# Editing a nanobody against a clostridial DUF2325 protein

The surface covered by this nanobody brought together several parts of its target, a DUF2325 domain-containing protein from Clostridia: the first residue of the chain, the ends of helices with their adjoining loops, exposed strand residues and the C-terminal tail. It offered a mixture of hydrophobic side chains, charged groups and accessible backbone.

Target sequence, possibly a single domain of the protein: MCLFLVGGDRLGNINRNLLEWGFTEIVHIDGRKSPSPKQITIPAKTDAVVVLTDFINHNTCEIIKKQAKERDIPIVFSKRSWACLACKLRTISC

Starting nanobody (VHH): QVQLVESGGGLVQPGRSLRLSCAASGYDGDFFMMAWYRQAPGKQRELVASILIGGSTRYADSVKGRFTISRDNGKNTVYLQMNSLKPEDTAVYYCNVGGPEYWGQGTQVTVSS

Predicted structure:
Amino acid sequence: MCLFLVGGDRLGNINRNLLEWGFTEIVHIDGRKSPSPKQITIPAKTDAVVVLTDFINHNTCEIIKKQAKERDIPIVFSKRSWACLACKLRTISC
Amino acid sequence: QVQLVESGGGLVQPGRSLRLSCAASGYDGDFFMMAWYRQAPGKQRELVASILIGGSTRYADSVKGRFTISRDNGKNTVYLQMNSLKPEDTAVYYCNVGGPEYWGQGTQVTVSS
Repeated sequence: MCLFLVGGDRLGNINRNLLEWGFTEIVHIDGRKSPSPKQITIPAKTDAVVVLTDFINHNTCEIIKKQAKERDIPIVFSKRSWACLACKLRTISC
Repeated sequence: QVQLVESGGGLVQPGRSLRLSCAASGYDGDFFMMAWYRQAPGKQRELVASILIGGSTRYADSVKGRFTISRDNGKNTVYLQMNSLKPEDTAVYYCNVGGPEYWGQGTQVTVSS
């Protein structure tokens, strides 16, 4: 199960914790140093998208949201704390 | 607090089928990931199958092609259809939601002639 994670510069414990949740591959892009908006593409194998809202360019965020919607890929928005992300990953209504 | 109730386990002969169900209650919303794990005596708990809210699924190699996970997002219920059961499928099957946080009590599946 492949996760596309956008935002933040270093994940700390988030990477290990996501693997323990059953994601087998994590593709991470720093949301502030991303290529031009036209070049940002959700990988073809992606099962879910996580956007870390603390450290992401607004235009990058909008492109990812649009691509996820077009491909019916579930997308989660969270601050870069594991506590916040874990809450969002437990339920959509968190 | 989230409560999970598994059902559908039992004793069956090899080659037969069972369907497990797990209903989650005590919350308002859909779980991002729901899963089935199993634990045989003397072994570590292992992932059997998982399913995301978007429908993507993952299976252990030992059950691929025989087991099917599905979910009803409106009811926060996850199912495991287990076909062509083998003695090595004998285990307690656990429902899991919310990552490592919430686990059901388990339902026994025994496959024996």

Residues are numbered sequentially along each chain, without an antibody numbering scheme. Every structure here was predicted, and every statement about binding was inferred from those structures rather than measured.

In the starting model, the binder's CDR1 ran along target residues Arg90 to Ile92, with Phe32 resting against the target's Ala48, Val76 and Leu89. CDR2 met the target's Met1, Asp47, Pro74 and Ile92, while CDR3 reached its Trp21 and Arg90. Each design was built from and compared with the template, the best sequence up to that point.

## F31H/G99L

F31H/G99L was predicted to diminish binding sharply. In the template, the binder's Phe31 lay against target Thr91, and its Gly99 only grazed target Trp21. Histidine made one position more polar and leucine made the other much bulkier. The design had no reliable pose, so neither edit could be singled out, and the starting sequence remained the template.

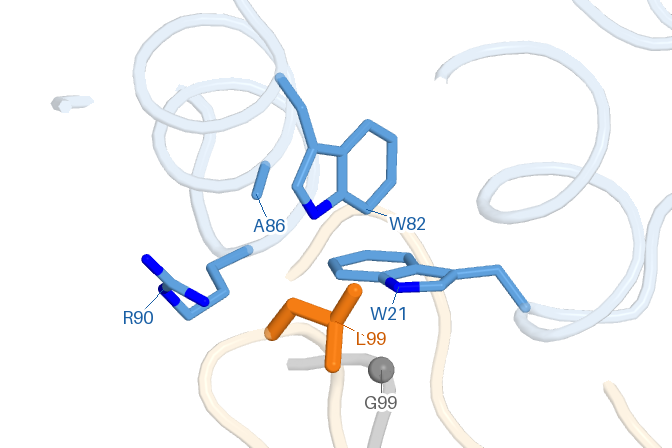
G99L laid onto the template's pose near target Trp21 and Arg90, with the old side chain in gray, the new one in orange and target residues in blue. Dashes in these pictures mark polar contacts in a single prediction; the description keeps to bonds found in a majority of the models.

## Y27A/G29S/D30T

The predicted effect of Y27A/G29S/D30T was strongly positive. At binder position 27, alanine gave up tyrosine's contact with target Thr91. Position 29, which had made no consistent contact as glycine, now hydrogen-bonded to target Thr91 and Ser93, including the Ser93 backbone. The binder's Thr30 kept aspartate's backbone-to-backbone hydrogen bond with target Ile92 and also leaned against that residue.

Small hydroxyl-bearing side chains plausibly suited this tail, with serine pairing with its polar groups and threonine offering a methyl group to isoleucine. The credit belonged to the edits jointly, and all three entered the template.

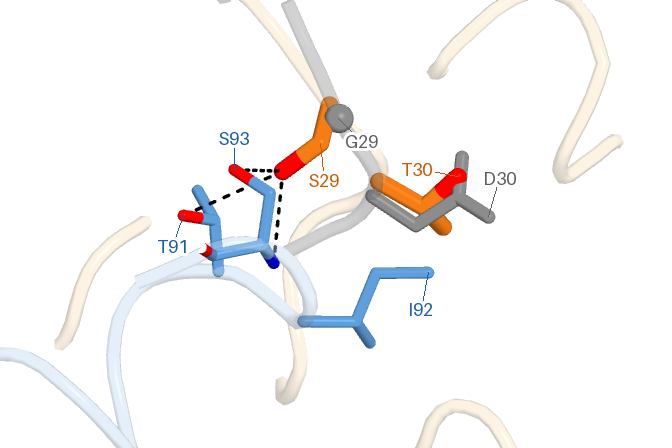
D30T and G29S beside target Thr91, Ile92 and Ser93.

## S29N/F32Y/R58Y

S29N/F32Y/R58Y was far less likely to bind, by the model, and was set aside. The edits replaced the binder's Ser29 at the tail, its Arg58, which hydrogen-bonded to target Thr24, and its Phe32, which sat among target Ala48, Pro74, Val76 and Leu89. A tyrosine hydroxyl might have been hard to satisfy in that hydrophobic patch, but no dependable pose emerged to show it.

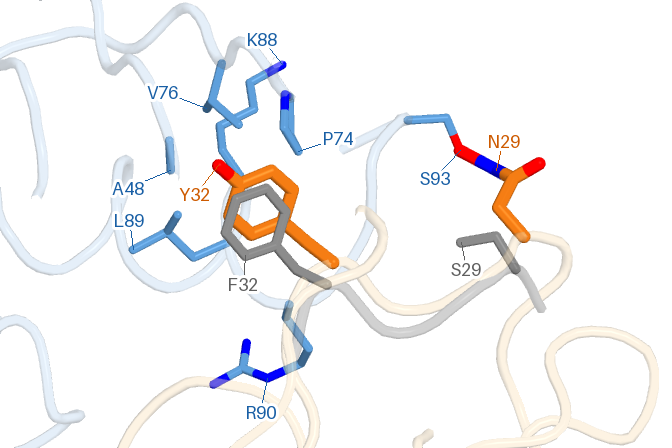
F32Y and S29N with target Ala48, Pro74, Val76, Leu89 and Ser93.

## R58N/G98M

R58N/G98M made a much poorer predicted binder, leaving the template unchanged. The binder's Asn58 traded arginine's contacts with target Thr24 for contact with Met1 and a hydrogen bond to the Gly22 backbone. Its Met98 pressed against target Trp21, Leu89 and Arg90, where glycine had scarcely touched the surface.

Meanwhile, the binder's Ser29 lost its hydrogen bonds to target Thr91 and the Ser93 backbone. The new contacts may have shifted the nanobody at the expense of its hold on the tail.

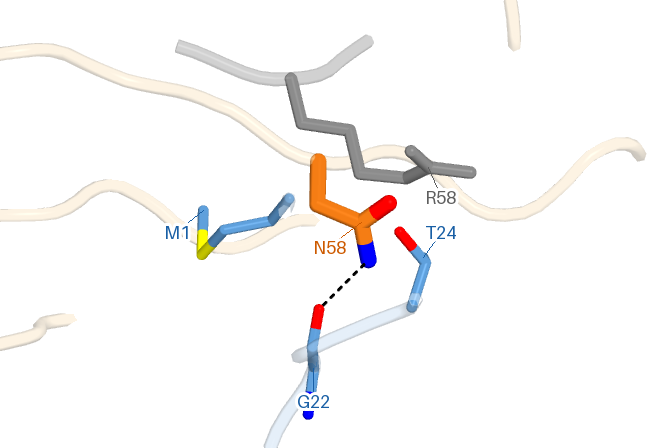
R58N near target Met1, Gly22 and Thr24.

## D28Q/F31M/F32I

D28Q/F31M/F32I was predicted to be highly deleterious and was dropped. The binder's Asp28 had only skimmed the tail, but its Phe31 had lain across target Arg90 and Thr91, and its Phe32 had covered the hydrophobic patch. Methionine and isoleucine preserved nonpolar character without the broad, flat rings. Shape may therefore have mattered, although the design could not be placed with confidence.

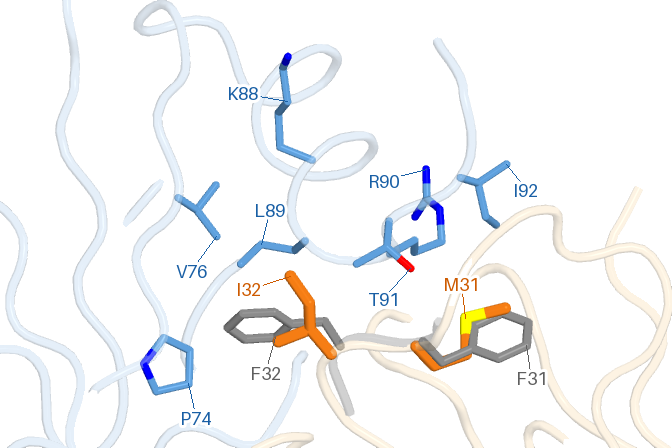
F32I and F31M with target Pro74, Val76, Leu89, Arg90 and Thr91.

## S29Q/F32V

For S29Q/F32V, the predicted effect was strongly negative, and the template stood. Glutamine put its polar group farther from the binder's backbone than the serine that had bonded to target Thr91 and Ser93. Valine was probably too short to span the target's hydrophobic patch as phenylalanine had. With no trustworthy pose, both explanations remained inferences.

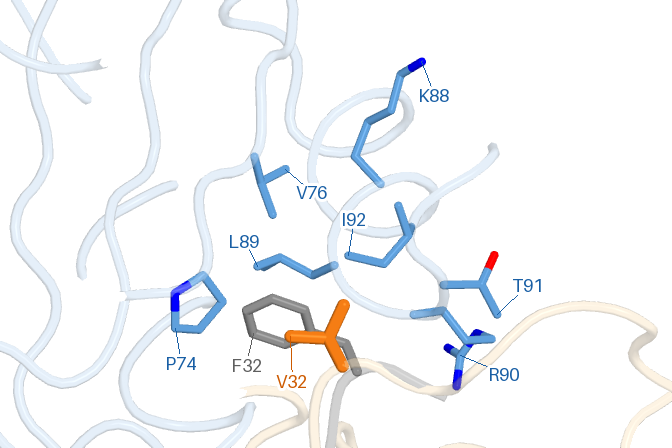
F32V near target Pro74, Val76 and Leu89.

## S29L/G54P

The model judged S29L/G54P much less likely to bind, and it was not kept. Leucine removed the hydroxyl that the binder's Ser29 had offered to the target's tail. Proline restricted the CDR2 backbone where glycine had just brushed target Pro74. Either could have disturbed the fit, and no convincing complex was predicted.

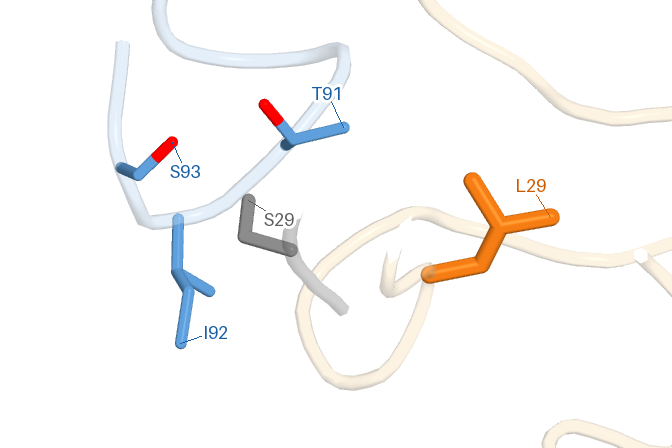
S29L laid onto the template's pose beside target Thr91, Ile92 and Ser93.

## F31Y/Y102H

F31Y/Y102H was a far poorer predicted binder and was discarded. The binder's Phe31 had rested on target Arg90 and Thr91, while its Tyr102 had only marginal contact with Arg90. Both replacements were aromatic, yet the pose became uncertain. The old contacts did not explain so large an effect.

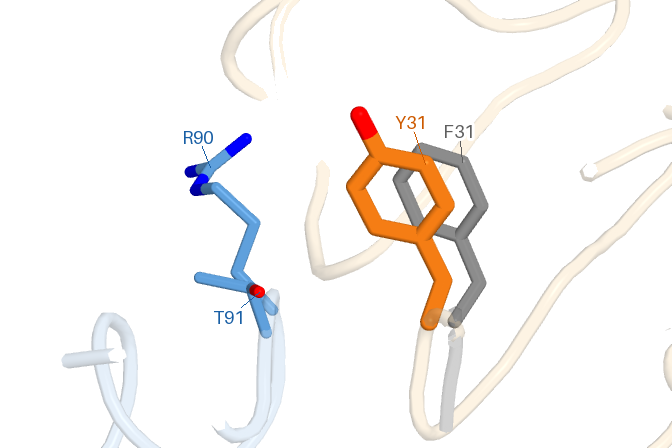
F31Y next to target Arg90 and Thr91.

## T30W/S50H/E101N

T30W/S50H/E101N was predicted to diminish binding greatly, so the template stayed. Tryptophan replaced the binder's compact Thr30 against target Ile92, and histidine enlarged a position that had grazed target Met1. Asparagine removed the charge behind the salt bridge from binder Glu101 to target Arg90. Crowding and lost charge pairing were both plausible causes, with no reliable pose to distinguish them.

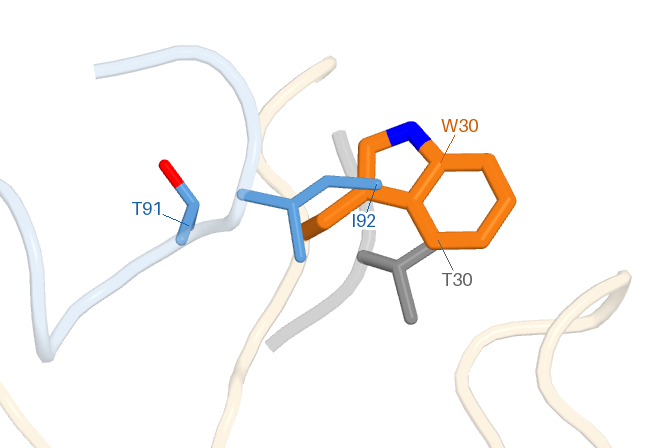
T30W laid onto the template's pose near target Thr91 and Ile92.

## R58H/E101D

R58H/E101D was predicted to be beneficial. The binder's His58 lost arginine's hydrogen bond to target Thr24 but still touched that residue, and it now lay against target Met1 and hydrogen-bonded to its backbone. The shorter Asp101 preserved the salt bridge with target Arg90, and the binder's Met33 added contact with target Gly22.

A compact ring able to form hydrogen bonds may have suited the target's N terminus, though the histidine was not tested alone. Both edits passed into the template.

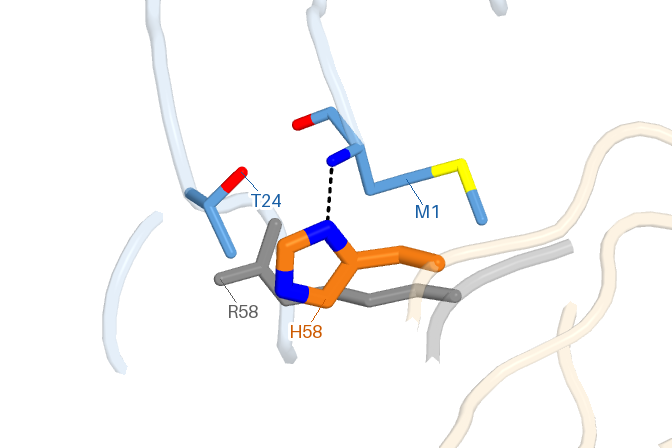
R58H beside target Met1 and Thr24.

## T30N/M33L/H58A

The predicted effect of T30N/M33L/H58A was large and negative, and the edits were not adopted. The binder's Asn30 lost threonine's backbone bond and contact with target Ile92. Its Leu33 moved from target Gly22 and Phe23 to Trp21 and formed a backbone bond with Leu89. Its Ala58 still touched target Met1, but without histidine's hydrogen bond or contact with Thr24.

The binder's Ser29 also lost its bond to the target's Ser93 backbone. The contacts gained apparently did not make up for a loosened tail and N terminus.

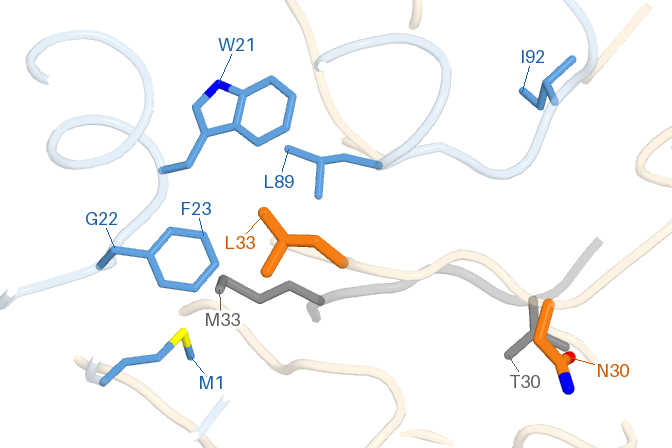
M33L and T30N with target Trp21, Gly22, Phe23, Leu89 and Ile92.

## F32L/G99S

F32L/G99S was, by the model, far less likely to bind, and the template was retained. Leucine offered less surface than the binder's Phe32 to target Ala48, Pro74, Val76 and Leu89. Serine added a side chain at binder Gly99, close to target Trp21. As with the earlier replacements of Phe32, the pose was unreliable, but each of those designs had also carried another edit.

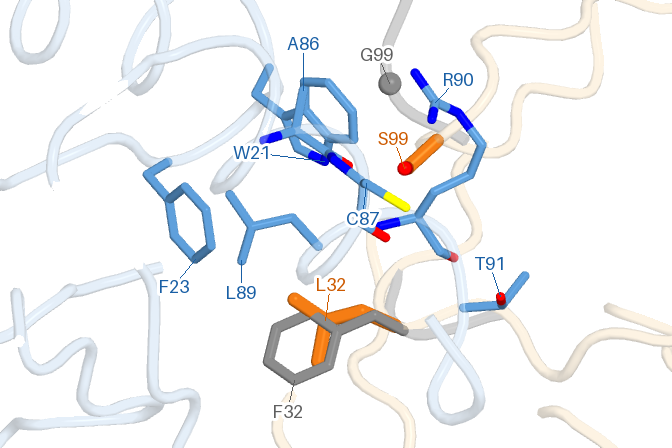
F32L and G99S laid onto the template's pose near target Trp21, Phe23, Leu89 and Arg90.

## F31M/I51A

F31M/I51A was predicted to be strongly deleterious and was left behind. The binder's Met31 only grazed target Arg90 and Thr91, where phenylalanine had sat firmly, and its Ala51 lost a faint contact with target Met1.

The binder's Ser29 lost its hydrogen bonds to target Ser93, and Thr30 lost its backbone bond to Ile92. Both formed new bonds to target Thr91 instead. This suggested that CDR1 had slipped along the tail, perhaps for lack of the ring at position 31, or because the smaller residue at 51 altered the nanobody's own packing.

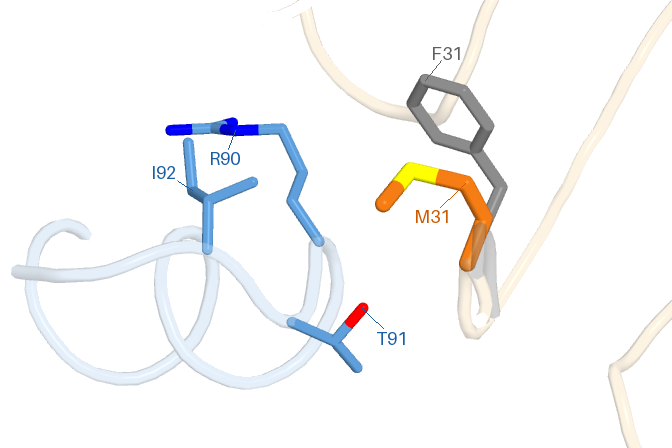
F31M with target Arg90, Thr91 and Ile92.

## I53M/D101I

I53M/D101I gave a much poorer predicted binder and did not replace the template. The binder's Met53 touched target Ile92 just as isoleucine had. Its Ile101, however, lost aspartate's salt bridge and hardly reached target Arg90. The missing negative charge was the likelier cause, consistent with the earlier design carrying asparagine there, although neither substitution was isolated.

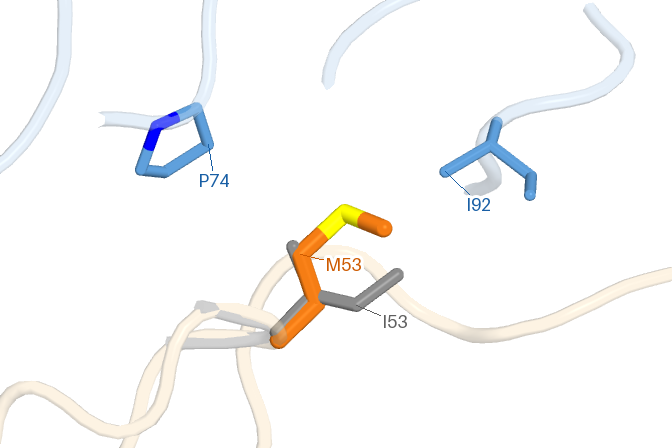
I53M near target Pro74 and Ile92.

## D28E/G98I

D28E/G98I was predicted to diminish binding severely and was rejected. Glutamate lengthened the binder's Asp28, which in this template hydrogen-bonded to target Ser93. Isoleucine put a branched side chain at binder Gly98, close to target Trp21 and Arg90. No firm pose resulted, but together with the earlier methionine design, this hinted that position 98 tolerated bulk poorly.

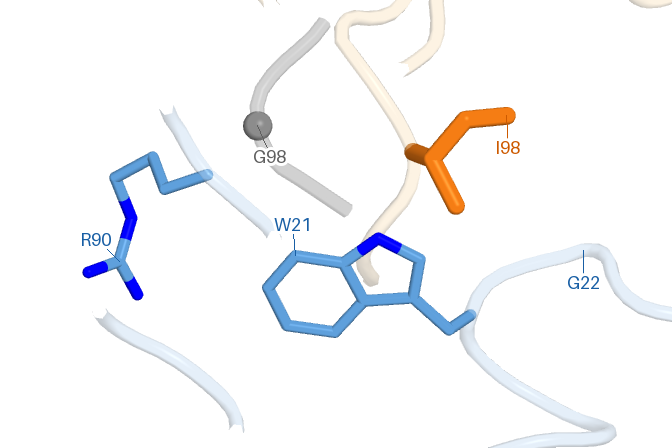
G98I laid onto the template's pose near target Trp21, Gly22 and Arg90.

## G54W/G99V

The predicted effect of G54W/G99V was sharply negative, and the template held. The binder's Gly54 and Gly99 had made only glancing contact with target Pro74 and Trp21, respectively. Light contact need not mean spare room, since glycine also allows close approach and unusual backbone angles. The model found no credible pose that could show which mattered here.

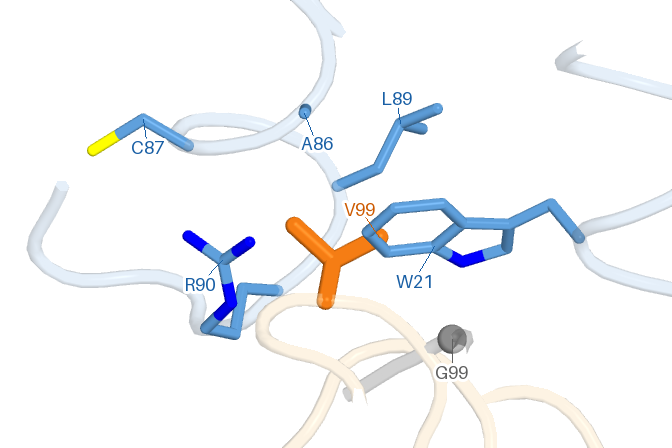
G99V laid onto the template's pose near target Trp21, Leu89 and Arg90.

## M33T/G99L/P100W

M33T/G99L/P100W was modelled as far less likely to bind and was not taken further. Threonine shortened the binder's Met33, which had reached target Gly22 and Phe23. Leucine and tryptophan enlarged binder Gly99 and Pro100, both beside target Trp21. CDR3 may have become too crowded, though the uncertain pose left the cause open.

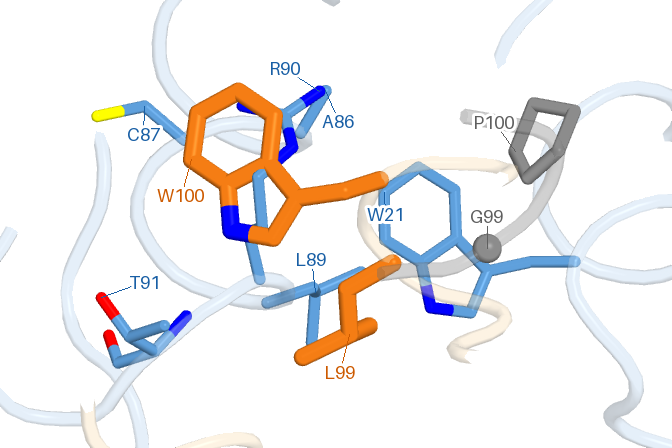
G99L and P100W laid onto the template's pose near target Trp21, Leu89 and Arg90.

## S56R/D101E

S56R/D101E was predicted to boost binding and became the template. The binder's Arg56 kept serine's contact with target Asp47 and reached farther to hydrogen-bond with the backbone of target Arg71. A long, positive side chain plausibly suited this site, with an acid alongside and a backbone carbonyl beyond it.

The restored Glu101 kept the salt bridge to target Arg90. Although the binder's Pro100 lost contact with target Trp21, its Gly99 gained a backbone-to-backbone bond with Trp21, and its Gly98 backbone bonded to Arg90. Either edit, or both, could have produced the improvement.

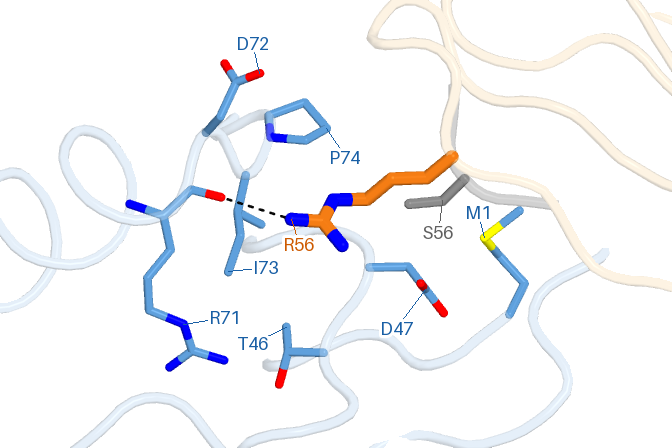
S56R with target Asp47, Arg71 and neighboring residues.

## The resulting nanobody

The best design overall carried Y27A/G29S/D30T/S56R/R58H, with position 101 back at its original glutamate. It was a far better predicted binder than the start, and its interface was modelled with confidence.

Final sequence: QVQLVESGGGLVQPGRSLRLSCAASGADSTFFMMAWYRQAPGKQRELVASILIGGRTHYADSVKGRFTISRDNGKNTVYLQMNSLKPEDTAVYYCNVGGPEYWGQGTQVTVSS

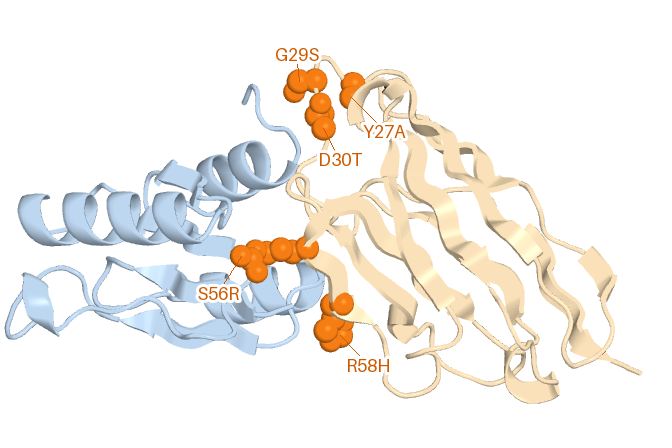
The whole final complex, with the target in pale blue, the binder in pale orange and the side chains that differ from the start as orange spheres.

## What this target wants from a binder

The predictions favored a CDR1 fitted closely to the target's tail, with a small hydroxyl side chain at binder position 29 for Thr91 and Ser93, and threonine at 30 for Ile92. They favored phenylalanine at 31 against target Arg90 and Thr91, phenylalanine at 32 for the hydrophobic patch of Ala48, Pro74, Val76 and Leu89, and methionine at 33 over Gly22 and Phe23.

In CDR2, the favored design kept hydrophobic Leu52 against target Met1 and Asp47, and Ile53 against Ile92. It placed a long hydrogen-bond donor, arginine, at binder position 56 to reach the target's Arg71 backbone, and histidine at 58 against target Met1 and Thr24. In CDR3, the predictions favored an acid at 101, either aspartate or glutamate, to pair with target Arg90, and glycines at 98 and 99, whose backbones bonded to target Arg90 and Trp21.

The predictions argued against enlarging binder position 29, replacing either CDR1 phenylalanine, substituting the glycines at 54, 98 or 99, neutralizing position 101, or gaining contacts elsewhere while loosening the tail. Because every design combined edits, these preferences were better supported as a pattern than at any single position.